The target is an anti-sigma factor antagonist from Planctomycetota, possibly just one domain of it: MKIESQKYNDVMVLRLQGDFTGETLKSLEDETSNAFAAKVSGIVLDMNKVVFMDSQALEYMVDLTEQCRENTRQLKLAGLDETCTKILELTGLLPQFDTYTELTEAVKSFA

The starting binder is a nanobody: QVQLQESGGGLVQAGGSLRLSCAASGNDEKIESWGWYRQAPGKEREFVAAILEDGSIVYADSVKGRFTISRDNAKNTVYLQMNSLKPEDTAVYYCASLFEGYWGQGTQVTVSS

Predicted complex (target, then binder):
């Protein structure tokens, strides 16, 4: 999985590309650790170019949400397609995430 | 492919002003959201200012009140007016298309005390 990081003011935007799975999430763990070290106020995961996501990726996102809450930071998701959104609804996980259709909407929500 | 090119950098005394420009070329696609970033030697690239497609603007705290971002959509160009420059503003300045992965090559700004 490739990740591009870009700050928007004090928010770290992580743009994910490829497979988001338990086998490929190490690079995301590294980038989120860097964001915490940089003391950003929030993280946005842009998932617009994520082609596949497994249950371990969902578990990681839940854990990351908890870490953000414990450190008074926000986690927001952008670019989820209809299928991924529906999976989150059916698993009961959707209320745990702030989700946005467009990345621009997610970054503006911090202002 | 879109190419971004910064211009307007240079050497200026503290308290002075510079105006940076960045023009996009290549495709006929328009850049809708723009960012300015800077990188001092030995430091990570940091956010300076952004202007979004709807005209919303944000500045880093370190430049608020001194820097002004603007754009000319007809020319596919973004600007950064930098006033009251400080030695701490010395860096290579980069323009970017926000979230599309296009970056300029950078222009040096040096502020002497």
């Amino acid at each position: 999985m490739k990740i591009e990081s870009q700050k928007y003011n004090d928010v770290m935007v992580l743009r994910l590309q490829g497979d988001f799975t338990g086998e490929t999430l190490k690079s995301l763990e590294d980038e989120t650790s860097n964001a915490f070290a940089a003391k950003v106020s929030g993280i946005v995961l842009d998932m617009n170019k994520v082609v596949f996501m497994d249950s371990q990726a969902l578990e990681y996102m839940v854990d990351l949400t908890e870490q953000c809450r414990e450190n008074t930071r926000q986690l927001k998701l952008a670019g989820l397609d209809e299928t991924c959104t529906k999976i989150l609804e059916l698993t009961g996980l959707l209320p745990q995430f702030d989700t946005y259709t467009e990345l621009t909407e997610a970054v503006k929500s911090f202002a | 492919q879109v190419q971004l090119q910064e211009s307007g950098g240079g050497l200026v005394q503290a308290g002075g002003s510079l105006r940076l420009s960045c023009a996009a070329s290549g495709n006929d696609e328009k850049i809708e959201s723009w960012g300015w970033y800077r990188q001092a030697p030995g430091k990570e690239r940091e956010f300076v200012a952004a202007i979004l497609e709807d005209g919303s603007i944000v500045y880093a705290d370190s430049v608020k009140g001194r820097f002004t971002i603007s754009r000319d959509n007809a020319k596919n160009t973004v600007y950064l007016q930098m006033n009251s420059l400080k030695p701490e503003d010395t860096a290579v300045y980069y323009c970017a298309s926000l979230f599309e992965g296009y970056w300029g090559q950078g222009t040096q700004v040096t502020v002497s005390s």

The site combines the target's strand residues Glu4, Gln6, Lys7, Tyr8, Val13 and Arg15, loop residue Asn9, and helix residues Leu103, Thr104, Val107 and Lys108. The nanobody meets it with CDR2, CDR3 and framework residues Tyr37, Phe47 and Trp103. Numbering is sequential along each chain rather than by an antibody scheme, and all replacements are in the binder. Every structure and binding effect here is a computed prediction, not a measurement.

## Variant 1: G101D

Gly101 in CDR3 only grazes target Glu4 and Arg15. As a result of G101D, predicted affinity decreases, and the starting design stays. The variant has no reliable pose. A side chain may crowd the loop here, or the new acid may be repelled by Glu4.

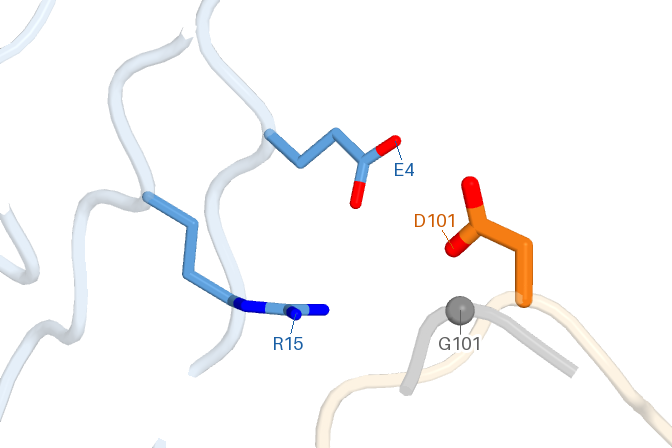
G101D beside target Glu4 and Arg15, with the old residue gray, the new side chain orange and target residues blue. Only one of the repeated predictions is pictured each time, with dashes for its possible hydrogen bonds; some don't hold up in repeat predictions, and the text doesn't count them.

## Variant 2: L52F

Leu52 in CDR2 rests against target Tyr8 and Lys108. The L52F replacement sharply reduces predicted affinity. The binder can no longer be placed confidently. Phenylalanine is also hydrophobic, so the likely trouble is fitting a larger, rigid ring between strand and helix.

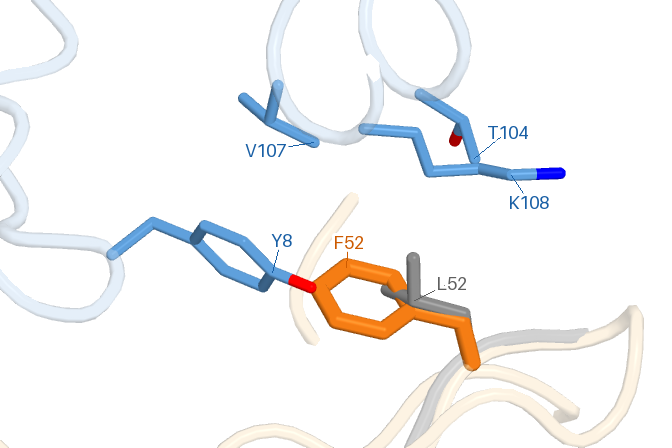
L52F, overlaid on the earlier pose, with target Tyr8, Thr104, Val107 and Lys108.

## Variant 3: A50G and L52R

In CDR2, Ala50 and Leu52 both contact target Tyr8, and Leu52 also reaches Lys108. Owing to A50G and L52R, the modelled complex weakens greatly. Its arrangement is uncertain. Glycine removes a methyl group from beside Tyr8 and arginine brings positive charge toward Lys108, so either could be responsible.

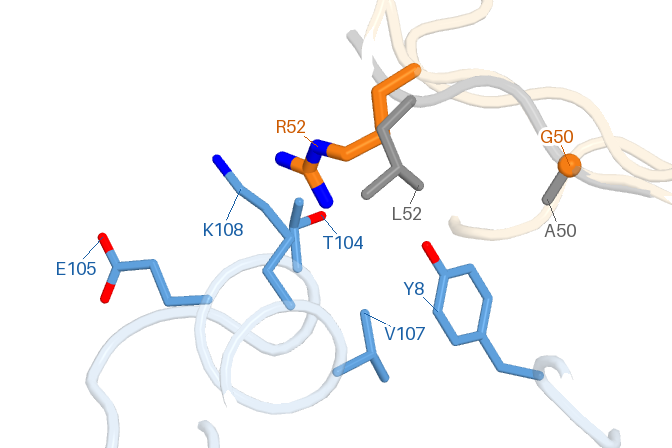
A50G and L52R, overlaid on the earlier pose, near target Tyr8, Glu105 and Lys108.

## Variant 4: F99T

Phe99 in CDR3 lies against target Tyr8, Val13, Leu103 and Val107, while backbone hydrogen bonds link it to Gln6 and Arg15. In the F99T variant, predicted recognition is far poorer than in the best design so far. No dependable pose emerges. Small, polar threonine probably cannot cover this hydrophobic patch.

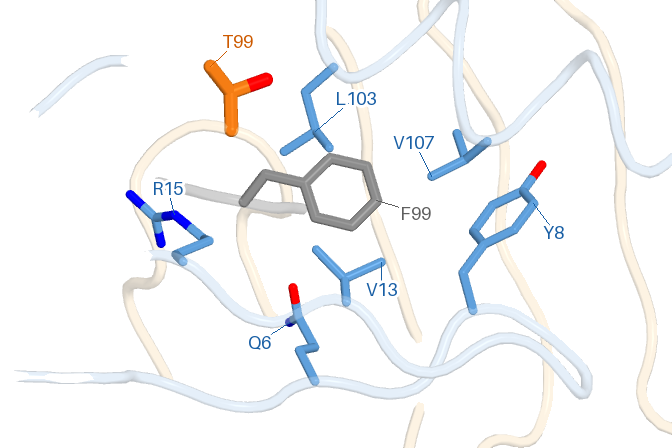
F99T, overlaid on the earlier pose, among target Tyr8, Val13, Leu103 and Val107.

## Variant 5: A96L and F99M

Ala96 in CDR3 brushes target Gln6, and Phe99 occupies the patch around Val13 and Leu103. The predicted effect of A96L with F99M is strongly negative. The docking is unresolved. Flexible methionine may be a poor substitute for a flat ring, though the added bulk at 96 could also matter.

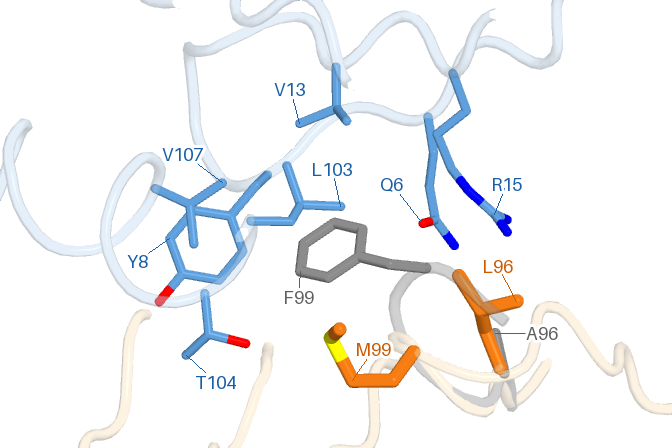
A96L and F99M, overlaid on the earlier pose, with target Gln6, Tyr8, Val13 and Leu103.

## Variant 6: S56A

Ser56 in CDR2 has only marginal contact with target Lys108. With S56A, predicted affinity roughly holds, and the replacement is not kept. Ala56 makes no lasting contact, while binder Phe99 gains side-chain contact with target Arg15. The serine hydroxyl seems to contribute little.

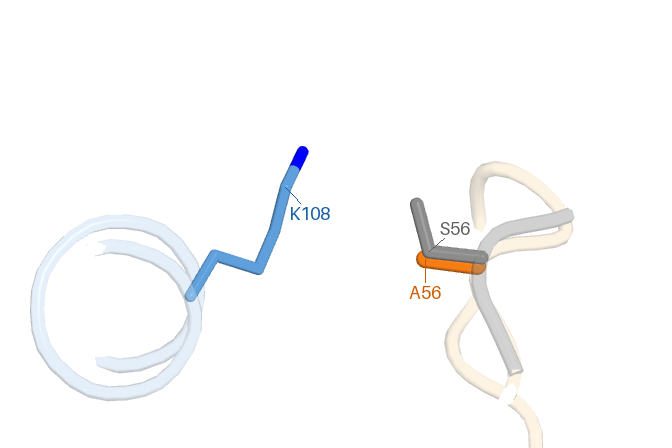
S56A near target Lys108.

## Variant 7: L52F and Y59G

Leu52 meets target Tyr8 and Lys108, whereas Tyr59 in CDR2 just skims Asn9. Together, L52F and Y59G greatly reduce predicted affinity. No trustworthy pose is found. L52F does similar damage alone, so this says little about glycine at 59.

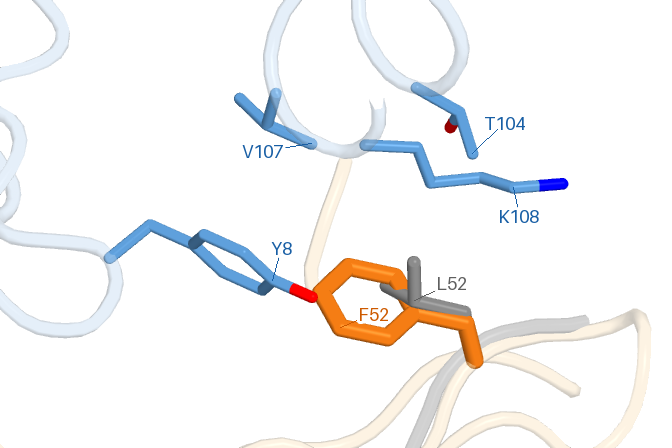
L52F, overlaid on the earlier pose, beside target Tyr8, Val107 and Lys108.

## Variant 8: L52I and G101L

Leu52 sits against target Tyr8 and Lys108, and Gly101 lies at the edge of Glu4 and Arg15. Owing to L52I and G101L, the computed complex becomes much weaker. Its geometry is unclear. Isoleucine branches closer to the backbone than leucine and may fit differently, while a leucine at 101 could crowd CDR3. The two effects cannot be separated.

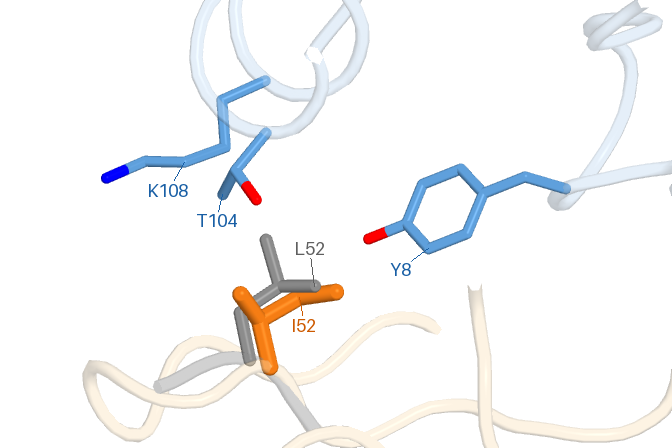
L52I with target Tyr8, Thr104 and Lys108.

## Variant 9: A96D and F99H

Ala96 is just within reach of target Gln6, and Phe99 covers Tyr8, Val13, Leu103 and Val107. With A96D and F99H, predicted recognition is far poorer than in the best design so far. The binder has no settled placement. Histidine offers a smaller, more polar ring to a greasy surface, and aspartate may put a charge somewhere sheltered from water. Both could contribute.

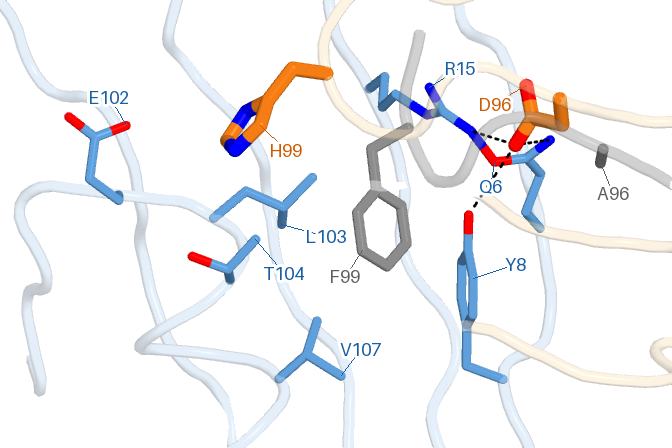
A96D and F99H near target Gln6, Tyr8, Arg15 and Leu103.

## Variant 10: Y59F

Tyr59 lightly touches target Asn9. The predicted effect of Y59F on binding is about neutral, so the starting design remains the best so far. Phe59 keeps the same faint contact, suggesting that the hydroxyl does little at this rim position.

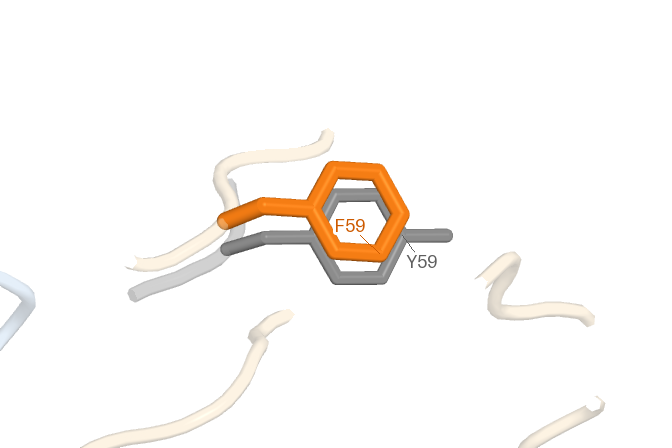
Y59F, with no target residue close enough to be drawn.

## Variant 11: F99Y

The Phe99 ring nestles among target Tyr8, Val13, Leu103 and Val107. As a result of F99Y, predicted affinity drops steeply. The model gives no convincing pose. Tyrosine adds only a hydroxyl, which may lack room or a hydrogen-bond partner among these side chains.

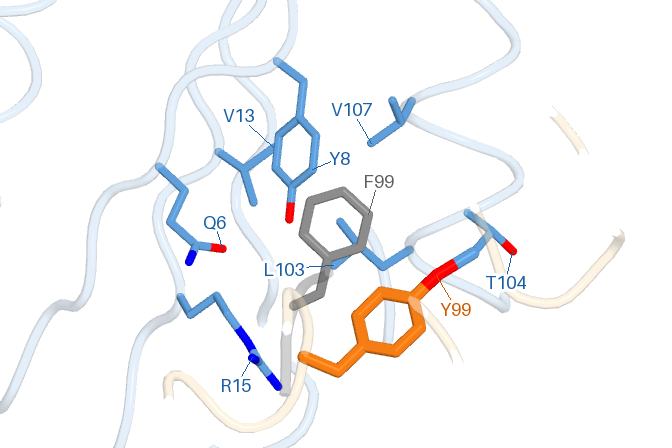
F99Y among target Tyr8, Val13, Leu103 and Val107.

## Variant 12: Y59H and E100D

Tyr59 grazes target Asn9, and Glu100 in CDR3 grazes Arg15. The Y59H and E100D replacements enhance predicted affinity, and both are carried forward in the new best design so far. His59 still skims Asn9, while Asp100 lightly touches Glu4 and Arg15. The shorter acid might sit better beside Arg15, but such faint contacts do not explain the gain, and neither replacement can be credited alone.

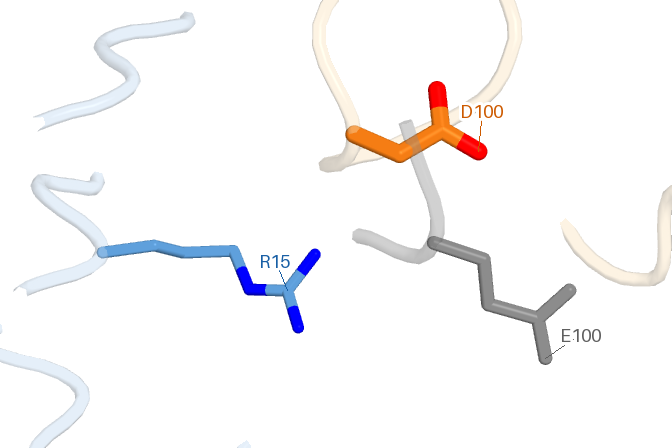
E100D beside target Arg15.

## Variant 13: F99L

In this background, Phe99 contacts target Gln6, Tyr8, Val13, Arg15 and Leu103, with a backbone hydrogen bond to Arg15. Owing to F99L, the predicted complex weakens greatly. The pose becomes unreliable. Leucine is nonpolar but smaller and not flat, so hydrophobicity alone is apparently insufficient.

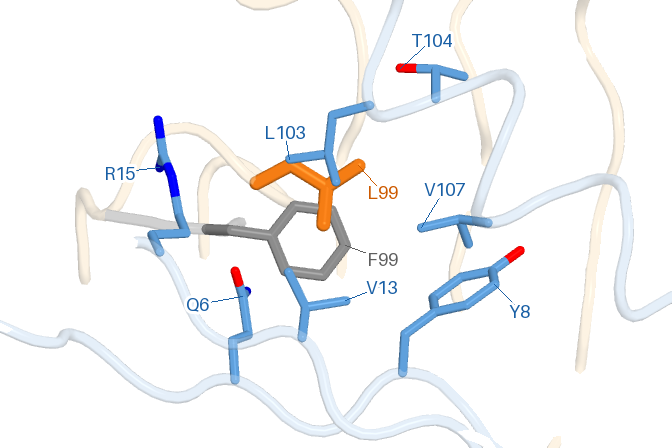
F99L with target Tyr8, Val13, Arg15 and Leu103.

## Variant 14: S97N and F99Y

Ser97 in CDR3 has no persistent target contact, while Phe99 lies in the patch formed by target Tyr8, Val13 and Leu103. With S97N and F99Y, predicted recognition is much poorer than in the best design so far. No clear binding mode appears. Given the earlier result for F99Y, tyrosine could account for this, leaving the role of asparagine unknown.

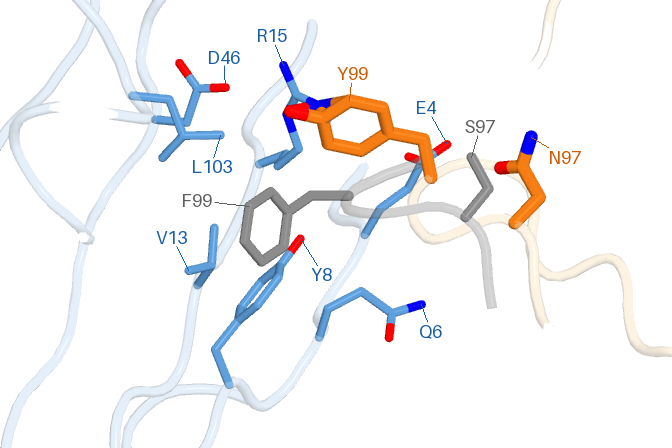
S97N and F99Y near target Glu4, Gln6, Tyr8 and Arg15.

## Variant 15: S97T

Ser97 makes no steady contact with the target. The predicted effect of S97T on binding is positive, and it joins Y59H and E100D in the best design so far. Thr97 forms a backbone hydrogen bond with target Gln6, and binder Tyr37 gains a hydrogen bond to Gln6 too. Threonine favors an extended backbone, so it may help indirectly by steadying the base of CDR3.

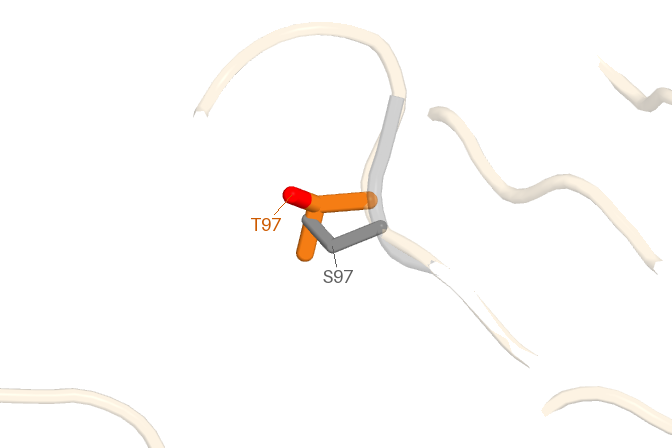
S97T, with no target residue near enough to be shown.

## Variant 16: A96Q and L98R

Ala96 brushes target Gln6, and Leu98 in CDR3 presses against Gln6 and Tyr8. As a result of A96Q and L98R, predicted affinity falls sharply. The binder's position is uncertain. Arginine may spoil the nonpolar contact with Tyr8 and bring like charge toward target Arg15, but glutamine could also crowd position 96.

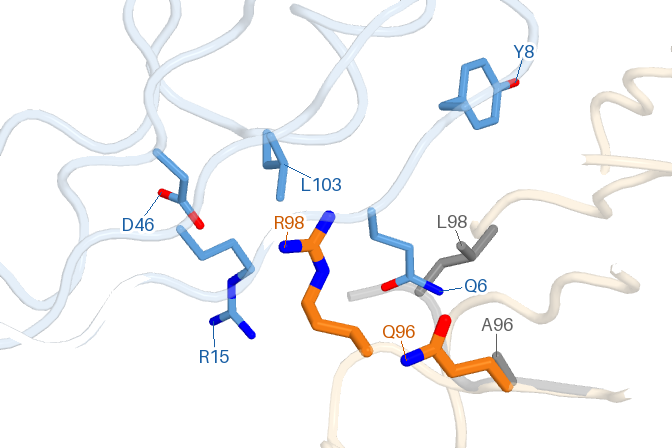
A96Q and L98R, overlaid on the earlier pose, with target Gln6, Tyr8 and Arg15.

## Variant 17: V58L

Val58 in CDR2 leans on target Tyr8 and Asn9. The V58L replacement greatly reduces predicted affinity. There is no credible pose to inspect. Leucine may be too long for this spot, or may support the CDR2 strand less well than valine.

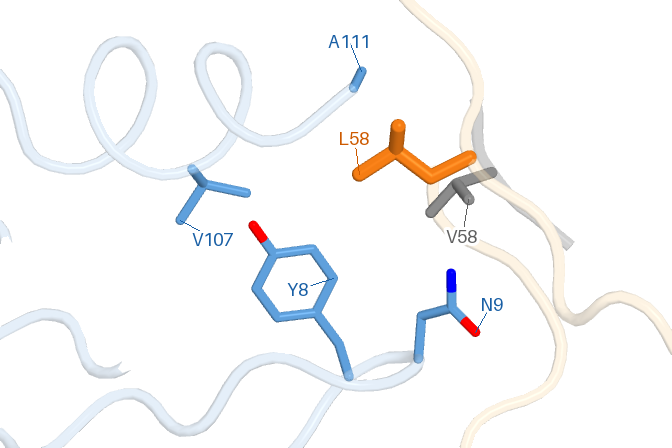
V58L near target Tyr8, Asn9, Val107 and Ala111.

## Variant 18: F99L

With Thr97 in place, Phe99 contacts target Gln6, Tyr8, Val13, Arg15, Leu103 and Val107 and keeps its backbone bond to Arg15. Owing to F99L, the modelled complex weakens severely. Again no firm pose results, so the added bonds to Gln6 apparently cannot make up for losing the ring.

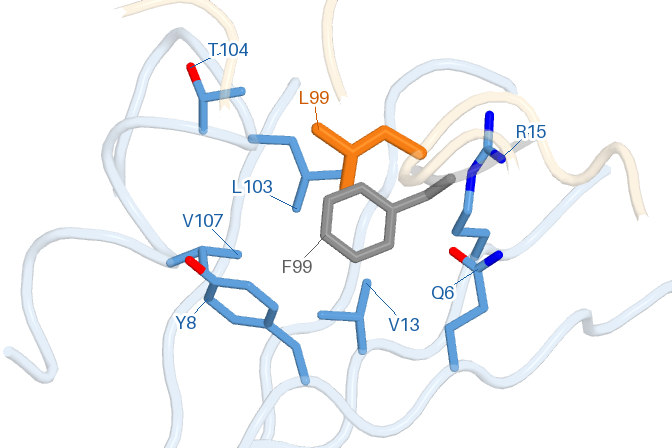
F99L among target Gln6, Tyr8, Val13, Leu103 and Val107.

## The final design and what the target wants

The best design overall is variant 15, carrying Y59H, S97T and E100D: QVQLQESGGGLVQAGGSLRLSCAASGNDEKIESWGWYRQAPGKEREFVAAILEDGSIVHADSVKGRFTISRDNAKNTVYLQMNSLKPEDTAVYYCATLFDGYWGQGTQVTVSS

It is predicted to bind far better than the start, although confidence in its interface is only moderate.

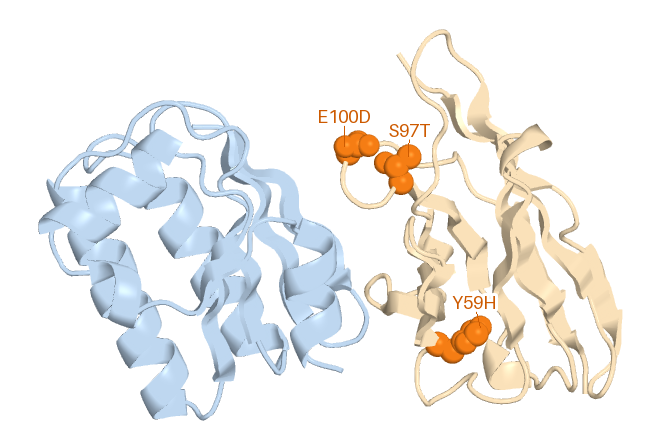
The final complex, with the target pale blue, the binder pale orange and the side chains that differ from the start as orange spheres.

The predictions favor phenylalanine at binder position 99, covering target Tyr8, Val13, Leu103 and Val107. Threonine, leucine and tyrosine each fare much worse there. They also favor keeping the close nonpolar fit of binder Phe47, Ala50, Leu52, Val58 and Leu98 around target Tyr8. Extra bulk at 52 or 58 is costly, while the evidence for 50 and 98 comes only from paired replacements, and 47 is untested.

Polar contacts complete the modelled interface. Binder Tyr37 hydrogen-bonds to target Gln6 and the Lys7 backbone, and threonine is preferred to serine at 97, where it adds a backbone bond to Gln6. Binder Asp54 and Asp100 form salt bridges with target Lys108 and Arg15, though neither acid is tested alone. Rim positions 56 and 59 tolerate conservative changes. The predictions argue against aspartate at 101 and, less conclusively, against larger residues at 96 or arginine at 52 and 98.